# Designing a minibinder for a Sarcocystidae protein tyrosine phosphatase

Target phosphatase: MNEILPFLFLGGLKDAENPAALEAAGVRAVVTCCTYQECPKYTEKEGLDYFRVDVEDTSREPLHLYFQEAGQFIDRYVSRQQTVLVHCKAGVSRSASVVLSYLIGCKKFALQEAFFHVLTKRPCICPNIGFMEQLCAYEREVRDSCSVCMFKYTDWYTADSSYRPAIPDLEP

Starting binder, 67 residues: MTVAERAHALLDRFNDIPDAEYERQARALLAELSAADDDPVNRRAKHLLRPQLMAAEQDLEEARRRR

The predicted pose of the binder on its target:
Amino acid sequence: MNEILPFLFLGGLKDAENPAALEAAGVRAVVTCCTYQECPKYTEKEGLDYFRVDVEDTSREPLHLYFQEAGQFIDRYVSRQQTVLVHCKAGVSRSASVVLSYLIGCKKFALQEAFFHVLTKRPCICPNIGFMEQLCAYEREVRDSCSVCMFKYTDWYTADSSYRPAIPDLEP
Amino acid sequence: MTVAERAHALLDRFNDIPDAEYERQARALLAELSAADDDPVNRRAKHLLRPQLMAAEQDLEEARRRR
Repeated sequence: MNEILPFLFLGGLKDAENPAALEAAGVRAVVTCCTYQECPKYTEKEGLDYFRVDVEDTSREPLHLYFQEAGQFIDRYVSRQQTVLVHCKAGVSRSASVVLSYLIGCKKFALQEAFFHVLTKRPCICPNIGFMEQLCAYEREVRDSCSVCMFKYTDWYTADSSYRPAIPDLEP
Repeated sequence: MTVAERAHALLDRFNDIPDAEYERQARALLAELSAADDDPVNRRAKHLLRPQLMAAEQDLEEARRRR
């Protein structure tokens, strides 16, 4: 798992199921961005506070319905210097998108700025097209503008991996 | 099974096998996909595998740095 901000981590299910990693980072709260079939409630650790984002990693999932409440949950712990892990199965799409929503909603990042910040810390992030569209809509709601060109993101997202640059050009 | 179908089966196993094994299998499938016909099905399979291969590589690198 990777530190995105002081007291904020992004990772996958292997991190969330690793007691030594959770203890070493001092994790107090967990945002689980998985369906209950992928991450049953009985796998949640005692003594940690959980917020569930019950979605699949598909473009049609209404992830945006969770952005405000998940952001409030994250900010409650981070503002008190209590460590939060935000995770999904691989830490690529669902959890990355929730972290991005937190950065633009609570930390006043532009979406492009948030994406490059997180990409620098965790190079494997790759929100699906529908989630990036929902993040653009959320940025418009919060900031009255959108800093990401969805045509450029889609081109980068769908490019052949042999030719895809590590850092996309997202300028509107 | 096609190479793309095998790729999707591997994607489903990301958390079921060790990162070193996932890296090996994902790298082999990406090589096969790159040698296969460049069609939308094979491009999508490559596109989904690449971020998970990177995630496995990062977890392995992090484990080495903890020494």

The site on the target includes a helical stretch at Leu13 to Asp15, loops carrying Lys89 to Val92 and Arg122 to Cys126, a patch from Tyr157 to Arg164, and the amino terminus. The binder meets it mainly with helix 3 and the end of helix 1.

All structures and outcomes here are computed, not measured, with each design judged at its predicted interface. Every round makes one substitution in the incumbent, the best binder so far.

## Round 1

Q: How does Pro18→Val fare in the binder loop after helix 1?

A: It scores far below the incumbent. Pro18 only grazes target Lys14, yet with valine the model cannot place the binder confidently. So faint a contact hardly explains the loss; proline's rigid ring may instead shape the loop.

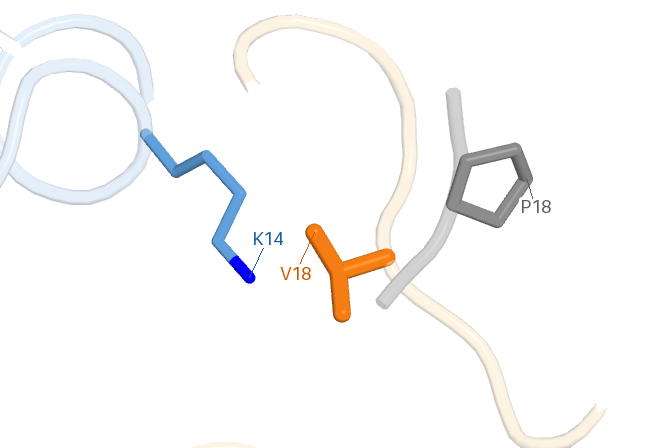
Pro18→Val near target Lys14, with the old side chain gray, the new one orange and target residues blue. These views use one predicted model apiece and draw its polar contacts as dashes; the discussion ignores those that don't recur across predictions.

## Round 2

Q: What does Asn15→Tyr do in binder helix 1?

A: Predicted binding is greatly reduced. Asn15 rests against target Leu13 and hydrogen-bonds to the backbone of target Lys89, whereas the variant has no reliable placement. A large aromatic ring probably cannot reproduce the small amide's fit.

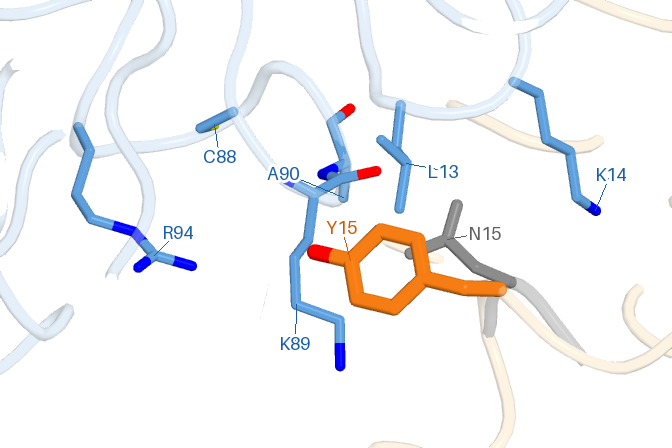
Asn15→Tyr laid onto the earlier design's pose, near target Leu13, Lys89 and Ala90.

## Round 3

Q: What about Asn15→Pro at the same position?

A: This variant scores below the incumbent, and its position on the target is uncertain. Proline has no side-chain group to bond with the backbone of target Lys89, and it may also distort the end of the helix.

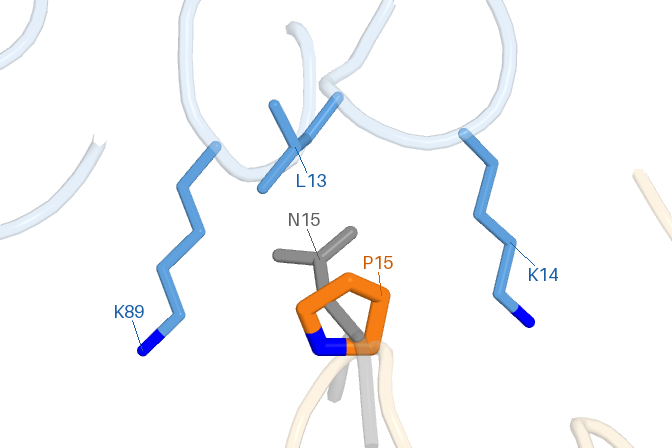
Asn15→Pro with target Leu13, Lys14 and Lys89.

## Round 4

Q: How does the model respond to Ala55→Phe in binder helix 3?

A: It finds the binder far less likely to bind. Ala55 sits against target Cys124, and no dependable complex emerges with phenylalanine. The likely reason is that a space suited to a methyl group cannot take a ring.

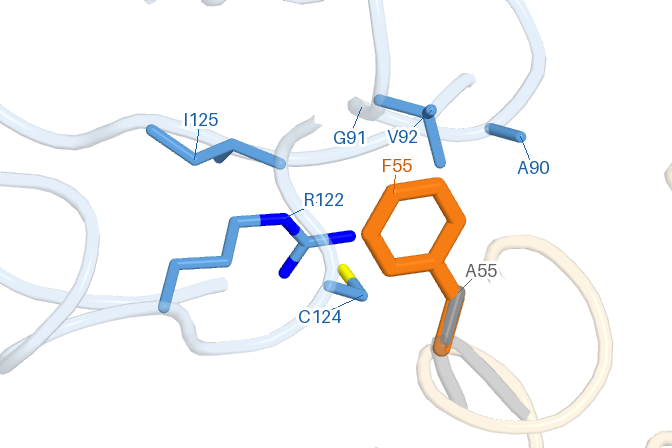
Ala55→Phe laid onto the earlier design's pose, near target Val92, Arg122 and Cys124.

## Round 5

Q: What follows from Glu62→Phe, late in binder helix 3?

A: Predicted binding is reduced. Glu62 hydrogen-bonds to the backbone of target Met1, which phenylalanine's side chain cannot do. The variant's docking is uncertain, so blaming the missing polar group is an inference.

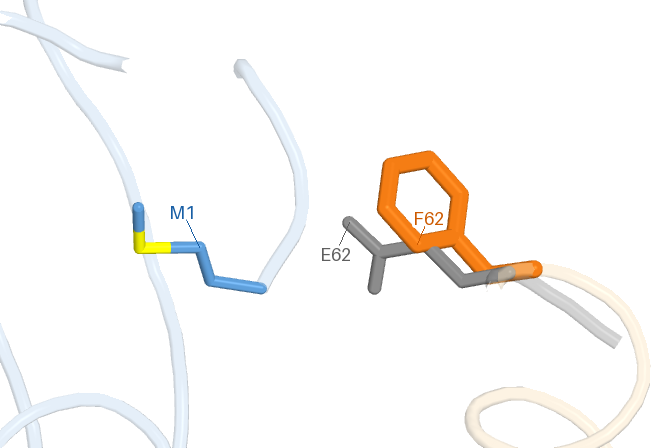
Glu62→Phe beside target Met1.

## Round 6

Q: What is the effect of Asp38→Ala in a binder loop?

A: Predicted binding is essentially unchanged, and the incumbent stays. Neither aspartate nor alanine keeps a steady contact with the target, so this side chain seems to contribute little.

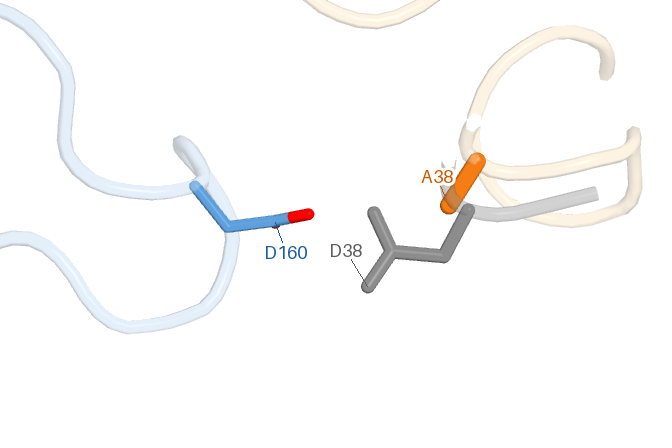
Asp38→Ala, shown with target Asp160.

## Round 7

Q: Where does Gln58→Ile, in binder helix 3, leave the design?

A: It scores far above the incumbent and replaces it, so Ile58 is carried forward. Both glutamine and isoleucine lie against target Cys124. The partner is the same, but a hydrocarbon side chain plausibly suits the fairly nonpolar cysteine better than an amide, which is costly to shield from water.

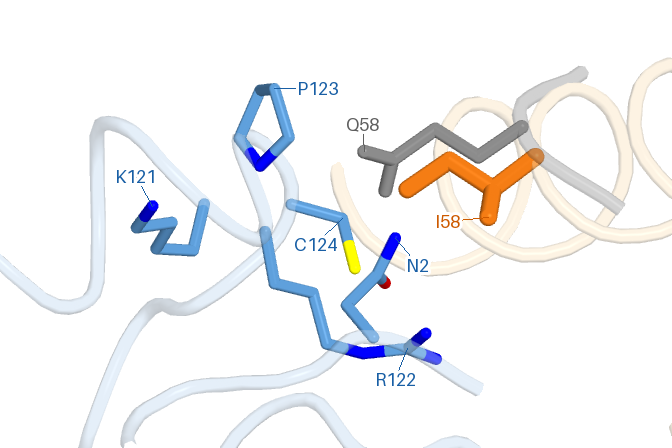
Gln58→Ile among target Arg122, Pro123 and Cys124.

## Round 8

Q: How does Ala55→Ile fare, one helical turn away?

A: The variant is much less likely to bind, by the model. Alanine's contact with target Cys124 gives way to an unsettled placement. Isoleucine and phenylalanine are both nonpolar and both larger than alanine, which points to size as the limit here.

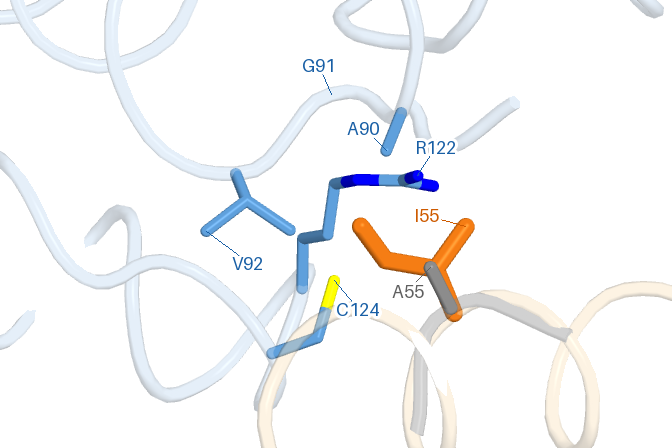
Ala55→Ile laid onto the earlier design's pose, near target Ala90, Val92 and Cys124.

## Round 9

Q: What comes of Lys46→Arg in binder helix 3?

A: It scores about level with the incumbent and is not kept. Lysine forms a salt bridge with target Asp160, and so does arginine. One long, positive side chain stands in for another without apparent gain.

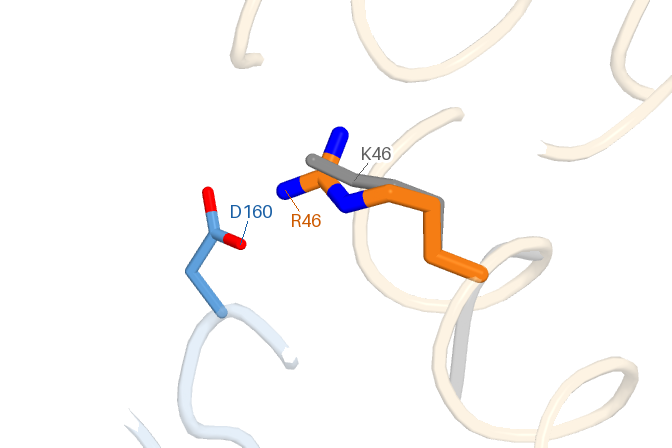
Lys46→Arg beside target Asp160.

## Round 10

Q: What does Asn15→Tyr do now that the binder carries Ile58?

A: Predicted binding again falls sharply. This time the binder can be placed: tyrosine lies against target Leu13 and Lys89, but asparagine's hydrogen bond to the Lys89 backbone is gone. Elsewhere, binder His47 gains a hydrogen bond to target Tyr157, and binder Asp38 approaches the similarly charged target Asp160. The added contacts apparently cannot replace the amide's bond.

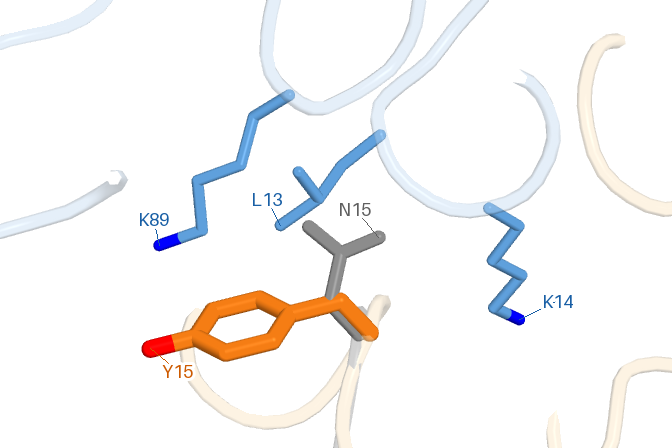
Asn15→Tyr with target Leu13, Lys14 and Lys89.

## Round 11

Q: How does Asp19→Pro fare at the start of binder helix 2?

A: Predicted binding is improved, and the new incumbent carries Pro19 with Ile58. Aspartate both touches target Lys14 and forms a salt bridge with it; proline only touches it. The backbone hydrogen bond between binder Ile17 and target Lys14 also disappears. These losses do not explain a gain, but proline often suits a helix's first turn and may stiffen this corner.

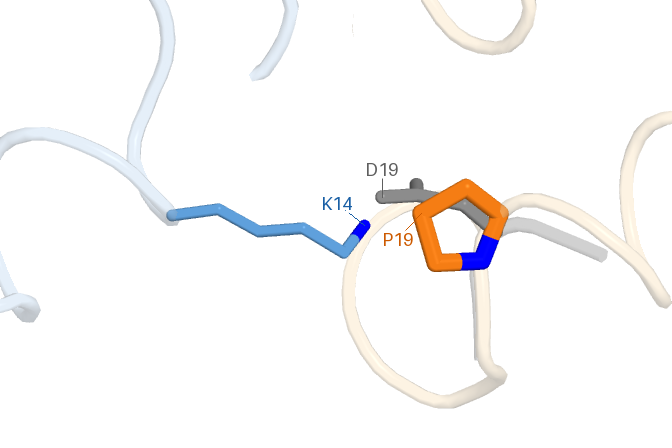
Asp19→Pro beside target Lys14.

## Round 12

Q: What happens with Pro51→Arg, midway along binder helix 3?

A: The design scores far below the incumbent. Pro51 nestles against target Val92 and Cys126. Arginine keeps those partners, reaches target Cys124 and Trp156, and hydrogen-bonds to the backbone of target Pro123, but brings its positive charge near target Arg164. Binder His47 and Arg50 also gain hydrogen bonds to target Arg164 and Ser161, respectively. Repulsion and a bulky charge on a nonpolar patch probably outweigh these additions.

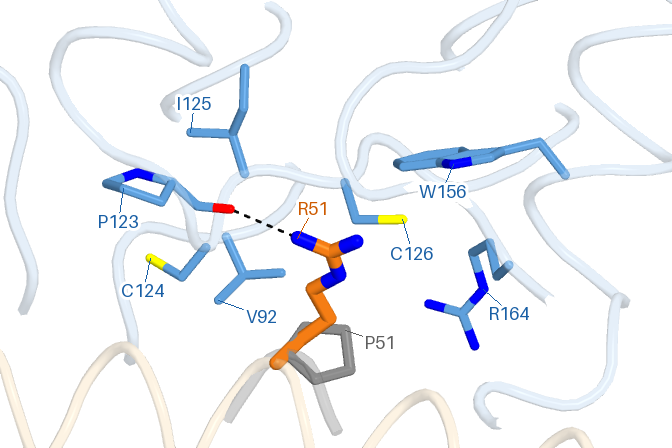
Pro51→Arg among target Val92, Cys124, Cys126, Trp156 and Arg164.

## Round 13

Q: How does Glu62→Gln in binder helix 3 compare?

A: Predicted binding hardly moves, so Glu62 stays. Glutamine preserves the hydrogen bond to the backbone of target Met1 and removes a negative charge near target Asp15. Together with the phenylalanine result, this suggests that hydrogen bonding matters more here than charge.

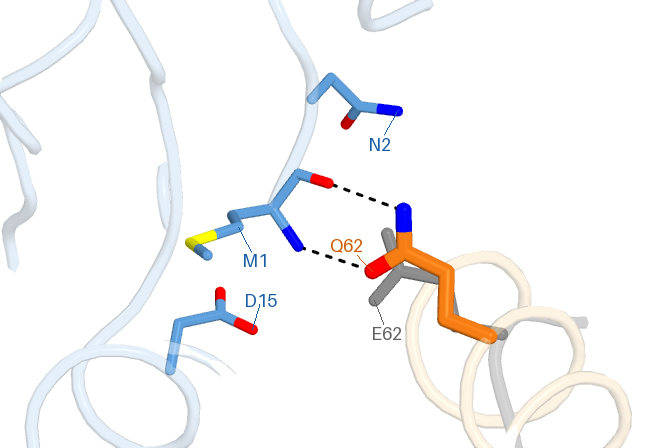
Glu62→Gln with target Met1, Asn2 and Asp15.

## Round 14

Q: What does Leu48→Ile do in binder helix 3?

A: The model rates it less likely to bind. Leucine just brushes target Tyr157, while isoleucine makes no lasting target contact; binder His47 gains a hydrogen bond to the backbone of target Thr158. These small shifts leave the drop unexplained, though isoleucine's branch near the backbone may suit the helix less well.

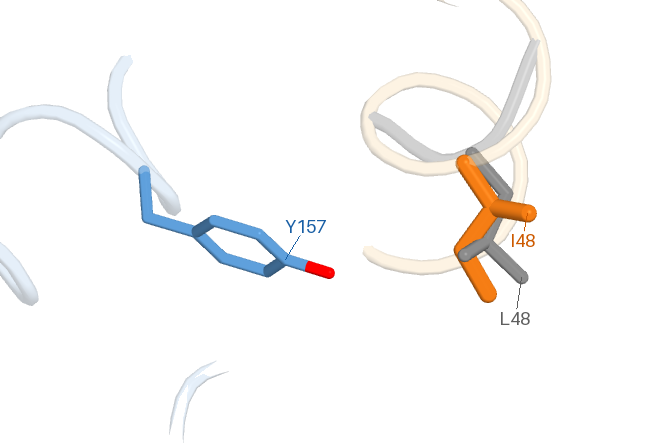
Leu48→Ile near target Tyr157.

## Round 15

Q: What is the outcome of Asp59→Pro in binder helix 3?

A: Predicted binding is heavily reduced. Asp59 sits near target Asp15, another negative residue. Proline removes that charge, but the model no longer settles on a complex. Lacking a backbone NH, it probably disrupts the helix right beside binder Ile58.

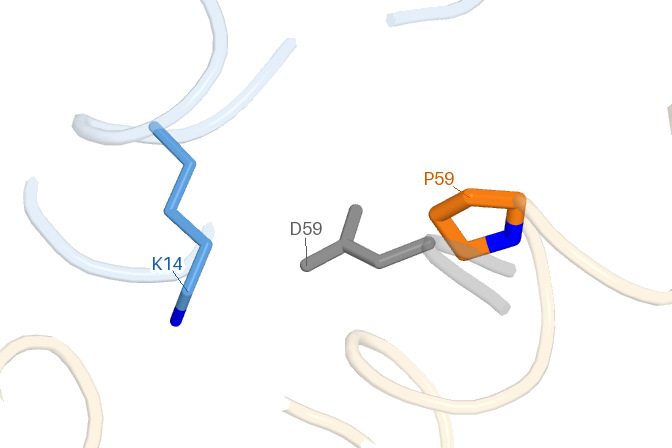
Asp59→Pro laid onto the earlier design's pose, with target Lys14.

## Round 16

Q: What does the charge reversal Lys46→Glu do in binder helix 3?

A: It scores about the same as the incumbent, which stays. The salt bridge to target Asp160 becomes a pairing of like charges, while Glu46 and binder Arg50 gain hydrogen bonds to target Ser161. Those bonds may compensate, or the bridge may simply be worth little.

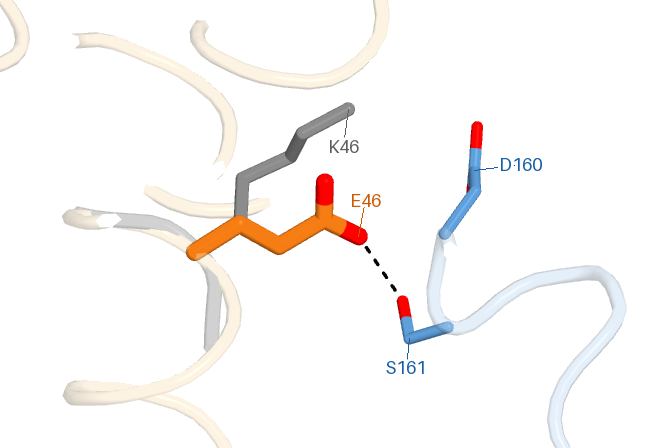
Lys46→Glu with target Asp160 and Ser161.

## Round 17

Q: How does His47→Tyr fare in binder helix 3?

A: The variant scores above the incumbent and takes its place. Histidine and tyrosine both lie against target Tyr157 and Thr158. With the partners unchanged, the gain may come from tyrosine's larger, less polar ring covering this surface better.

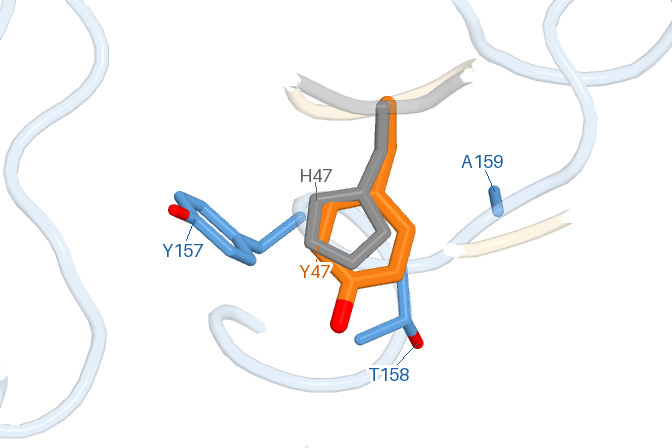
His47→Tyr with target Tyr157, Thr158 and Ala159.

## The resulting design

The best design overall combines Gln58→Ile, Asp19→Pro and His47→Tyr. It scores far above the starting binder, and its interface is predicted with confidence.

Final binder: MTVAERAHALLDRFNDIPPAEYERQARALLAELSAADDDPVNRRAKYLLRPQLMAAEIDLEEARRRR

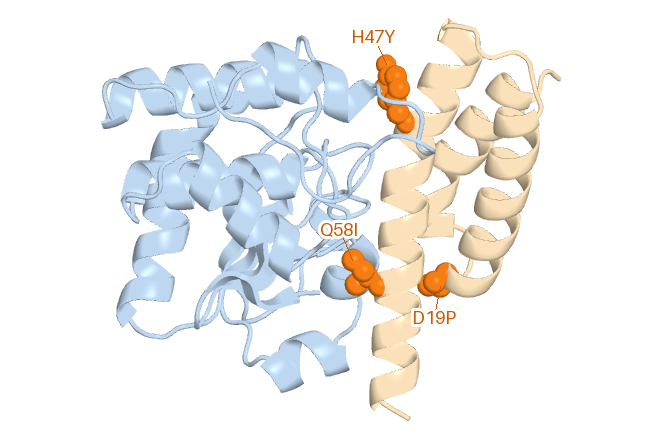
The whole final complex, with the target pale blue, the binder pale orange and side chains that differ from the start as orange spheres.

## What this target wants from a binder

The predictions favor a nonpolar face on binder helix 3, with each side chain sized to its place. That means compact Pro51 against target Val92 and Cys126, small Ala55 and larger Ile58 against target Cys124, and aromatic Tyr47 against target Tyr157 and Thr158. Binder Phe14, Gln52 and Met54 also touch the target, but go untested.

The model also prefers polar side chains where the binder meets target backbone: Asn15 for target Lys89, and glutamate or glutamine at binder position 62 for target Met1. Near target Lys14, it favors proline at binder positions 18 and 19, perhaps for backbone shape. Charge makes little predicted difference at binder positions 38 and 46.

In the binder, the predictions argue against bulk at 55, arginine at 51, tyrosine or proline at 15, valine at 18, phenylalanine at 62, isoleucine at 48 and proline at 59. Here, predicted gains seem to come from a better fit with existing partners, while extra contacts alone are a poor guide.